A glutamate on a surface loop sits at the centre of this site on the PepSY domain-containing protein from Paracoccus yeei, with aspartates and a small nonpolar patch nearby. The binder is a 125-residue nanobody. The structures and binding effects described here, however plausible, are predictions rather than measurements.

Target sequence: MKRILLASTLIAFGAPAFADTDPTADQVAKIDEALAAMTCEVDADNIDVENDGSFDLDDVICADGQYDIKLNADFTEKERRKE

Starting nanobody: QVQLQESGGGLVQAGGSLRLSCAASGGTYLIRSVGWFRQAPGKEREFVAASRLVTGITYYADSVRGRFTISRDNAKNTVYLEMNSLKPEDTAVYYCAALSRLPLDLSPPGSYDFWGQGTQVTVSS

Predicted starting complex, target first:
Amino acid sequence: MKRILLASTLIAFGAPAFADTDPTADQVAKIDEALAAMTCEVDADNIDVENDGSFDLDDVICADGQYDIKLNADFTEKERRKE
Amino acid sequence: QVQLQESGGGLVQAGGSLRLSCAASGGTYLIRSVGWFRQAPGKEREFVAASRLVTGITYYADSVRGRFTISRDNAKNTVYLEMNSLKPEDTAVYYCAALSRLPLDLSPPGSYDFWGQGTQVTVSS
């Protein structure tokens, strides 16, 4: 009587699906609105959407200087760093 | 599409003043910055002044700083160039231009997407 039939089952991990992505047009519009309230602007090409839905903004032009800004997923300011 | 029209050019004596206007129409929500350029006969088009519309930051060529002032009226979609203490060297065709992107340097004419037809300014000695 043979009793060895179970091969080890390997669970394959899915490929990582996540990298920084370009914002949608709706996200750009909402980011523009939030920045304008702070007297700032950013080129849409300088917006990265993070895995948690937050936004990294590079080379943000504000009335008082140039910044890198992080926004929360709800478009509120998380942090800024003067360049 | 965006259309720009200059006005206010003319003949003025040295030491005089003029105010140029640049009226924008069609798709004006696309405009991020407005610049003024000038071109004298036989010379390259040169940067005069620019303004970022959201931040209000202004820039001037060294040759006009202290004499020229860029300003705007948002209700009229119009940008102005007030030119004071005019010199014969200011004689040129003046162009307004508009930009839909956000380059850090507003002085290169090649960065501008929309151009007016130009208005002649002649400063007599």

Numbering runs sequentially along each chain, without an antibody scheme. Residues belong to the binder unless marked as the target's.

All three binding loops take part at the start. In CDR1, R32 forms salt bridges with target D32 and E41. In CDR2, R52, V54, T55 and I57 cover target A36, C40, E41 and I61 through A63. In CDR3, R101 pairs with target D43 and D45, L102 lies along target E41 through D43, and L104 rests against target I61 and Q66.

## Variant 1: all three loops

R32Y, V54K, T55S and L104P together are a predicted gain for binding. Y32 gives up arginine's salt bridges to lie against target D43 and hydrogen-bond to the backbone of target A44. K54 takes over the pairing with target D32, which valine cannot offer. S55 hydrogen-bonds to target E41 through both backbone and side chain, where threonine only made packing contacts. P104 just grazes the surface leucine covered.

The new polar contacts plausibly outweigh the losses, though no swap can be credited alone. This becomes the running best.

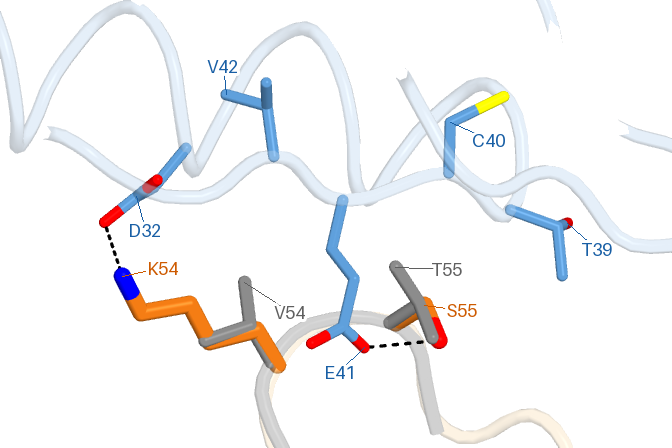
T55S and V54K near target D32, C40 and E41, with the old binder laid onto the new pose; old side chains are gray, new ones orange and target residues blue. Here and below, any dashes link polar atoms that lie close in one sampled model; the text goes by what most predictions agree on, which may be fewer bonds.

## Variant 2: positions 32, 54 and 107

Y32R, K54I and S107G appear, in the prediction, to impair binding severely. R32 regains a salt bridge with target E41, but I54 loses the one with target D32 and hardly reaches the surface. Position 107 makes no lasting contact either way. Removing the positive charge beside an acidic residue is the likeliest cause.

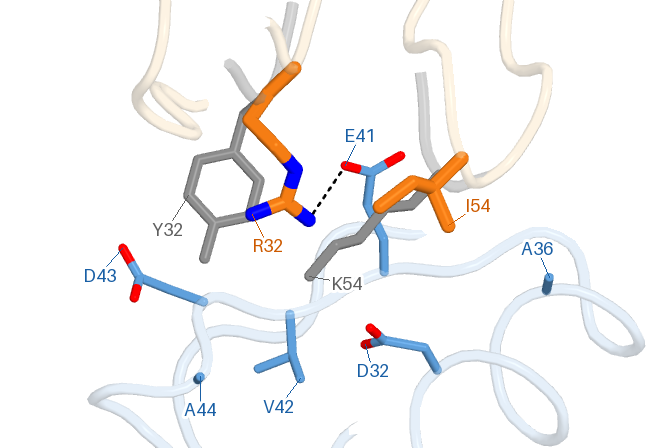
K54I and Y32R near target D32, A36, E41 and D43.

## Variant 3: position 104

P104D is likely detrimental to modelled binding, relative to the running best. Unlike proline, the aspartate makes a backbone hydrogen bond with target Q66, but the pose shifts. Although new contacts form, R52, S55 and I57 lose their packing against target I61, C40 and T39, respectively. A local gain seems to cost fit elsewhere.

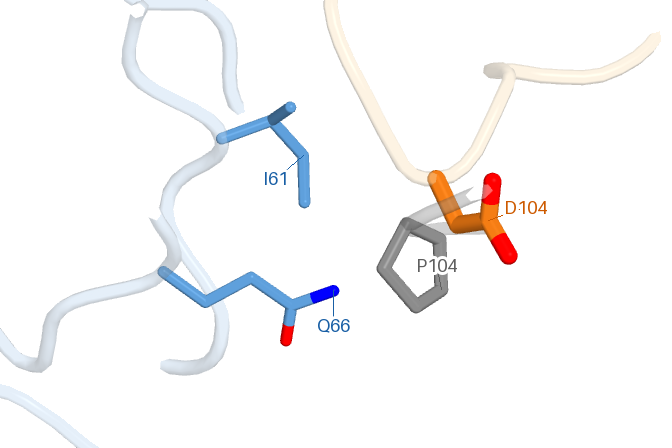
P104D beside target I61 and Q66.

## Variant 4: position 55

The model says S55R greatly weakens the interface. No reliable pose emerges, so the explanation rests on what is removed: serine sits against target C40 and hydrogen-bonds to target E41. Arginine's charge suits an acidic target, but its bulk probably prevents that close fit.

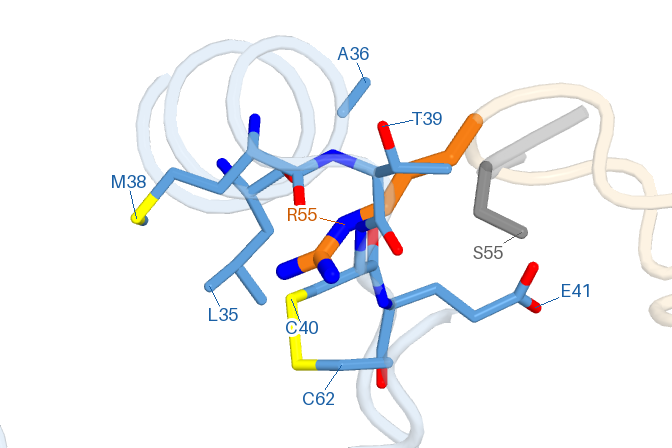
S55R laid onto the earlier pose, near target A36, T39, C40 and E41.

## Variant 5: positions 32, 53, 54 and 104

Y32T, L53D, K54D and P104H are a large predicted loss, and the binder cannot be placed with confidence. Repulsion is a reasonable guess: one new aspartate replaces the lysine paired with target D32, and the other replaces a leucine bordering target E41.

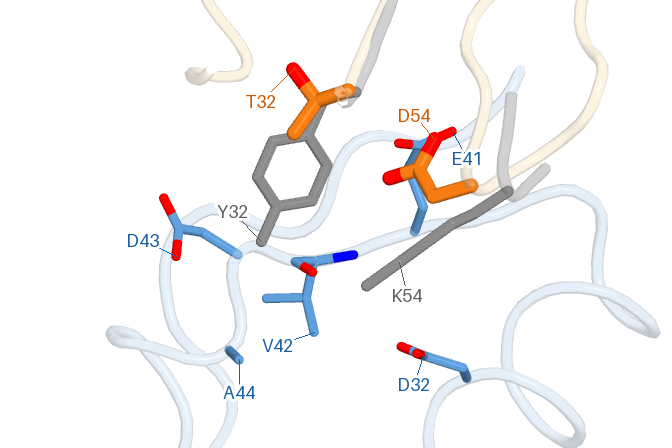
K54D and Y32T laid onto the earlier pose, near target D32, E41 and D43.

## Variant 6: within CDR1

Y29F, L30S and Y32R appear to improve computed binding. Positions 29 and 30 have no stable target contact before or after. R32 trades tyrosine's contacts for a salt bridge with target E41 and a hydrogen bond to the backbone of target V42.

Variant 2 also restores this arginine, but here K54 remains, which suggests that the site rewards having both charges. All three swaps are carried forward.

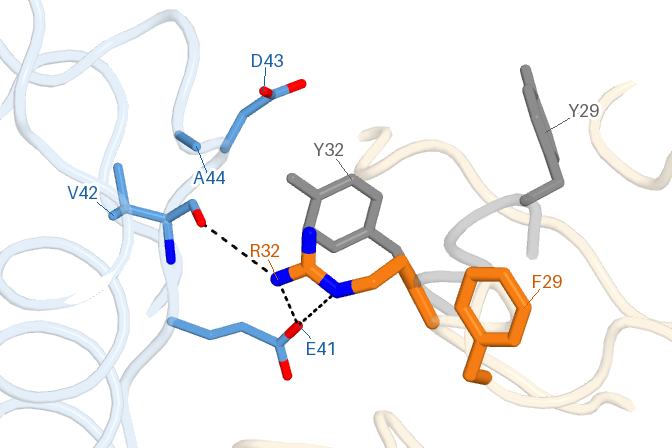
Y32R and Y29F, with target E41 through A44.

## Variant 7: position 110

G110E is likely neutral for predicted binding. Neither residue engages the target from this part of CDR3, so the added charge is presumably too remote to matter. The running best keeps glycine.

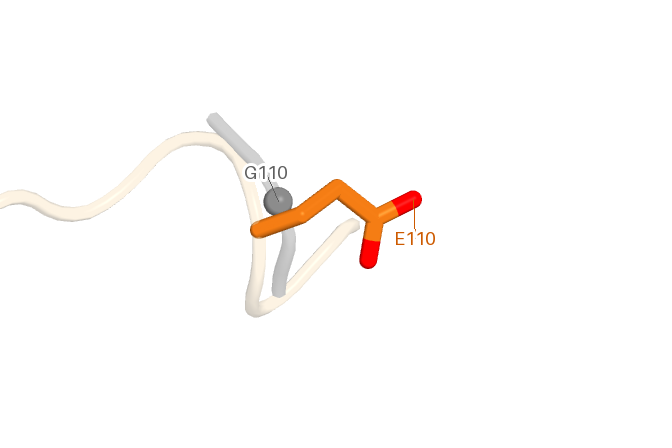
G110E, with no target residue close enough to draw.

## Variant 8: position 103

The model says P103I strengthens the interface. Proline has no steady contact, while isoleucine brushes target I61. A nonpolar side chain suits that neighbour, but so light a touch does not fully explain the gain. I103 joins the running best.

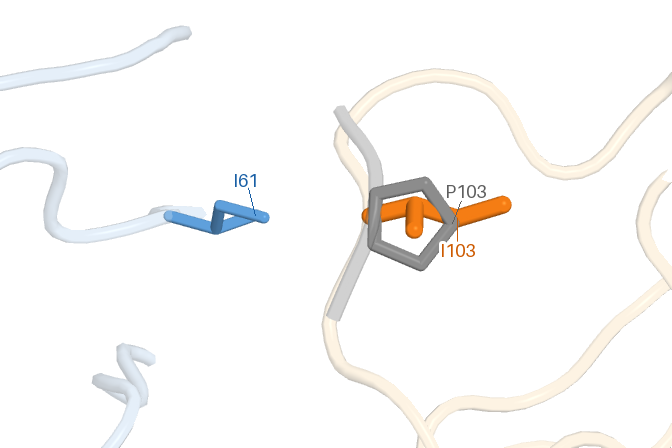
P103I beside target I61.

## Variant 9: positions 52, 55 and 102

R52V, S55W and L102K are a heavy loss for computed binding and leave the pose uncertain. In the running best, R52 and L102 both lean on target E41 and I61. Shortening one and charging the other may undo that packing, while tryptophan probably crowds serine's place.

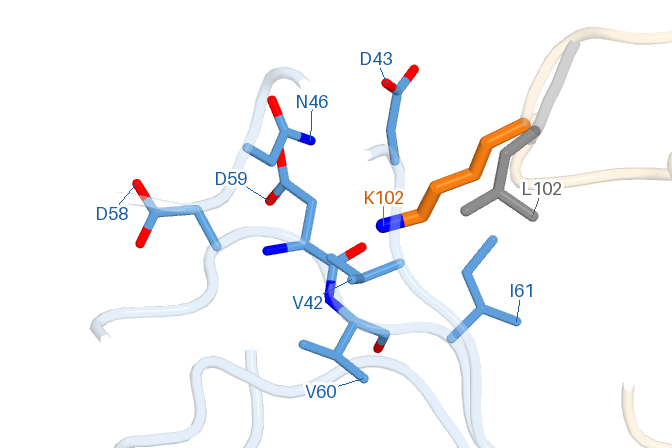
L102K laid onto the earlier pose, near target V42, D43 and I61.

## Variant 10: position 102

L102F appears to impair binding in the model. Phenylalanine meets the same target residues as leucine, E41 through D43 and I61, but K54 no longer rests against target E41. The larger, flat ring may fit less well, so being hydrophobic seems insufficient here.

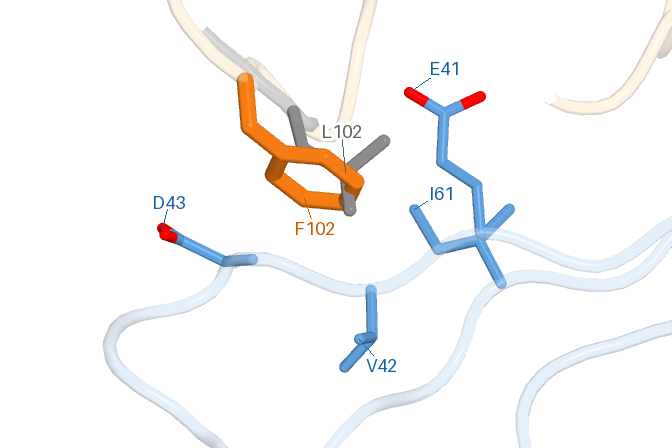
L102F against target E41, V42, D43 and I61.

## Variant 11: positions 30, 54, 55 and 99

S30L, K54I, S55I and L99A are expected to be strongly detrimental relative to the running best. I54 forfeits the salbridge-forming charge beside target D32. I55 lies against target T39 through E41 without serine's hydrogen bonds. Positions 30 and 99 stay out of steady contact, which points to the lost polar bonds in CDR2.

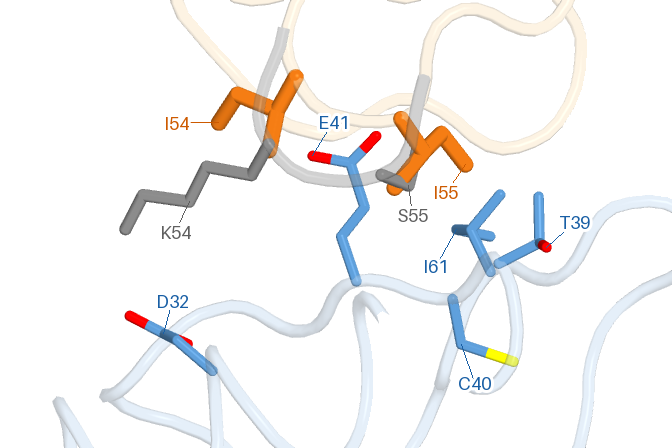
S55I and K54I near target D32, T39, C40 and E41.

## Variant 12: positions 32, 55, 57 and 102

The model says R32Y, S55Y, I57S and L102N sharply weaken the interface, with no dependable pose. The swaps remove side chains bonded to target E41 and make two nonpolar residues polar. Serine is probably too small to replace I57, which spans target T39 and I61 through A63.

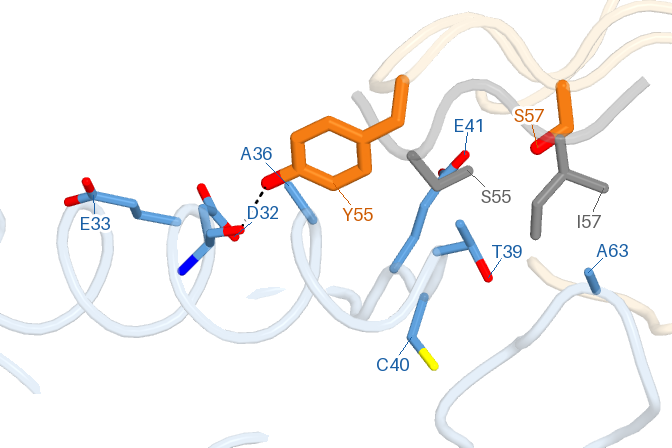
S55Y and I57S with target T39, C40, E41 and A63.

## Variant 13: CDR1 and CDR2

R32D, R52Y, I57L and Y59E are a major predicted loss. At binder position 32, attraction to target E41 becomes a close meeting of negative charges, a likely penalty. Y52 keeps contact with target I61 but loses target E41. L57 preserves isoleucine's partners, and E59 drops a faint contact with target I61.

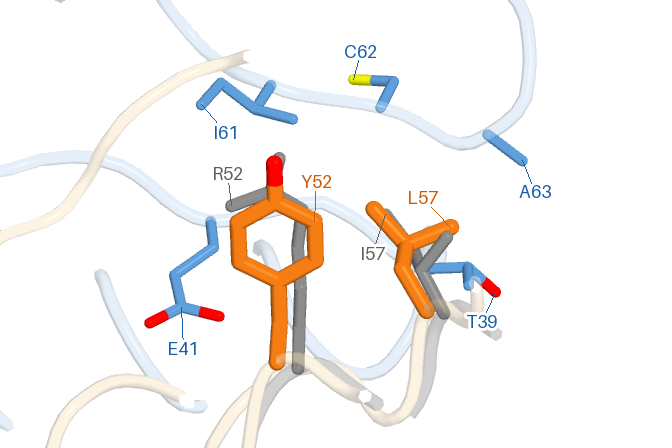
I57L and R52Y near target T39, E41 and I61 through A63.

## Variant 14: positions 55, 57 and 103

S55R, I57L and I103W appear to impair modelled binding greatly. R55 makes new contacts, including a salt bridge with target D32, but lacks serine's bonds to target E41. L57 retains only target A63, and W103 loses touch with target I61. The new salt bridge does not seem to compensate for this disruption.

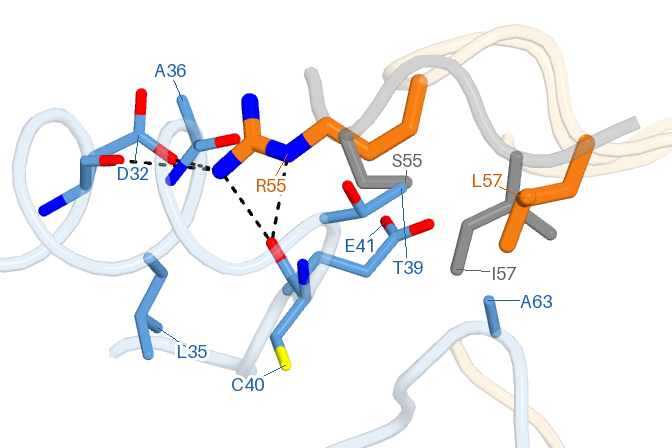
S55R and I57L near target D32, C40, E41 and A63.

## Variant 15: positions 54, 55 and 103

K54Y, S55K and I103Y are likely, by prediction, to be very detrimental to binding. The pose is unresolved. Moving the lysine along by one position preserves net charge, but probably sacrifices both its pairing with target D32 and serine's fit at target E41.

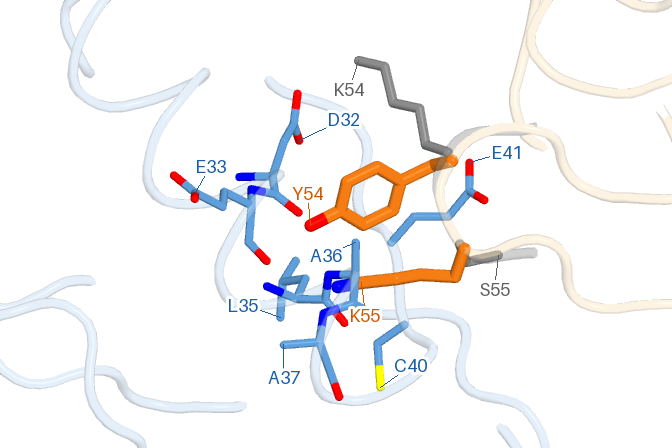
K54Y and S55K laid onto the earlier pose, near target D32, A36 and E41.

## Variant 16: positions 55, 102 and 104

The model says S55Q, L102Y and P104V weaken the interface drastically. With no trustworthy pose, crowding is only an inference, but it agrees with the single swaps that enlarge positions 55 and 102.

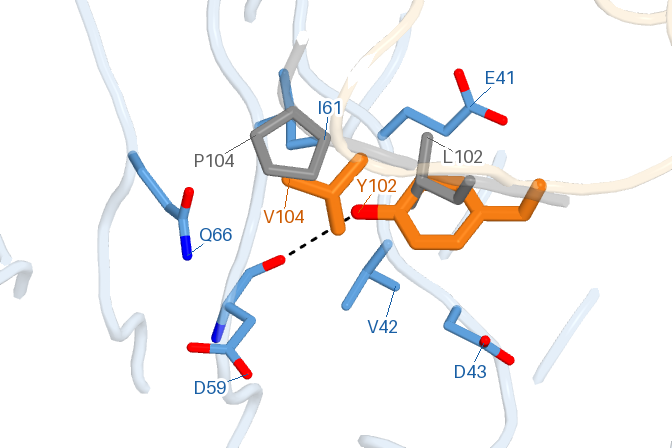
L102Y and P104V with target E41, D43, I61 and Q66.

## Variant 17: positions 52, 55, 57 and 104

R52Y, S55G, I57R and P104L are a large computed loss, again without a settled pose. Glycine lacks the hydroxyl that serine offers target E41, and arginine brings charge to the largely nonpolar patch under I57. Either could contribute, as could the other swaps.

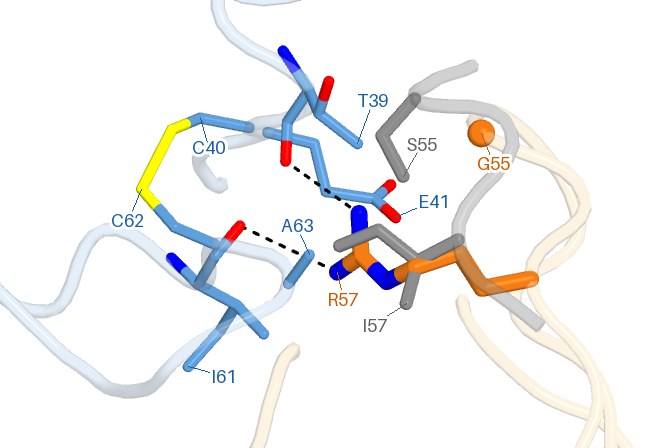
I57R and S55G with target T39 through E41 and I61 through A63.

## The overall best

Variant 8 is the best design, with far better predicted binding than the start and a confidently modelled interface. It carries Y29F, L30S, V54K, T55S, P103I and L104P, with the original arginine restored at position 32.

Final nanobody: QVQLQESGGGLVQAGGSLRLSCAASGGTFSIRSVGWFRQAPGKEREFVAASRLKSGITYYADSVRGRFTISRDNAKNTVYLEMNSLKPEDTAVYYCAALSRLIPDLSPPGSYDFWGQGTQVTVSS

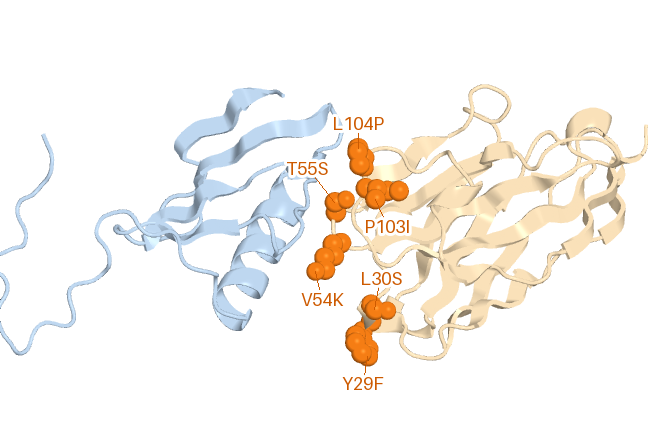
The final complex, with the target pale blue, the binder pale orange and side chains that differ from the start as orange spheres.

## What this target wants

The predictions favor well-placed positive charges: R32 paired with target E41, K54 paired with target D32, and R52 lying across target E41 and I61. At position 55 they favor serine, which is small and can hydrogen-bond to target E41. Every variant that replaces it fares far worse, although only S55R tests that position alone.

Around these polar contacts, the predictions favor branched nonpolar side chains: I57 over target T39 and I61 through A63, L102 along target E41 through D43, and I103 at the edge of target I61. They argue against bulk at 55, an aromatic ring at 102 and aspartate in place of P104. On the less direct evidence of combined swaps, they also discourage removing the charge at 54 or placing acidic residues opposite target D32 and E41.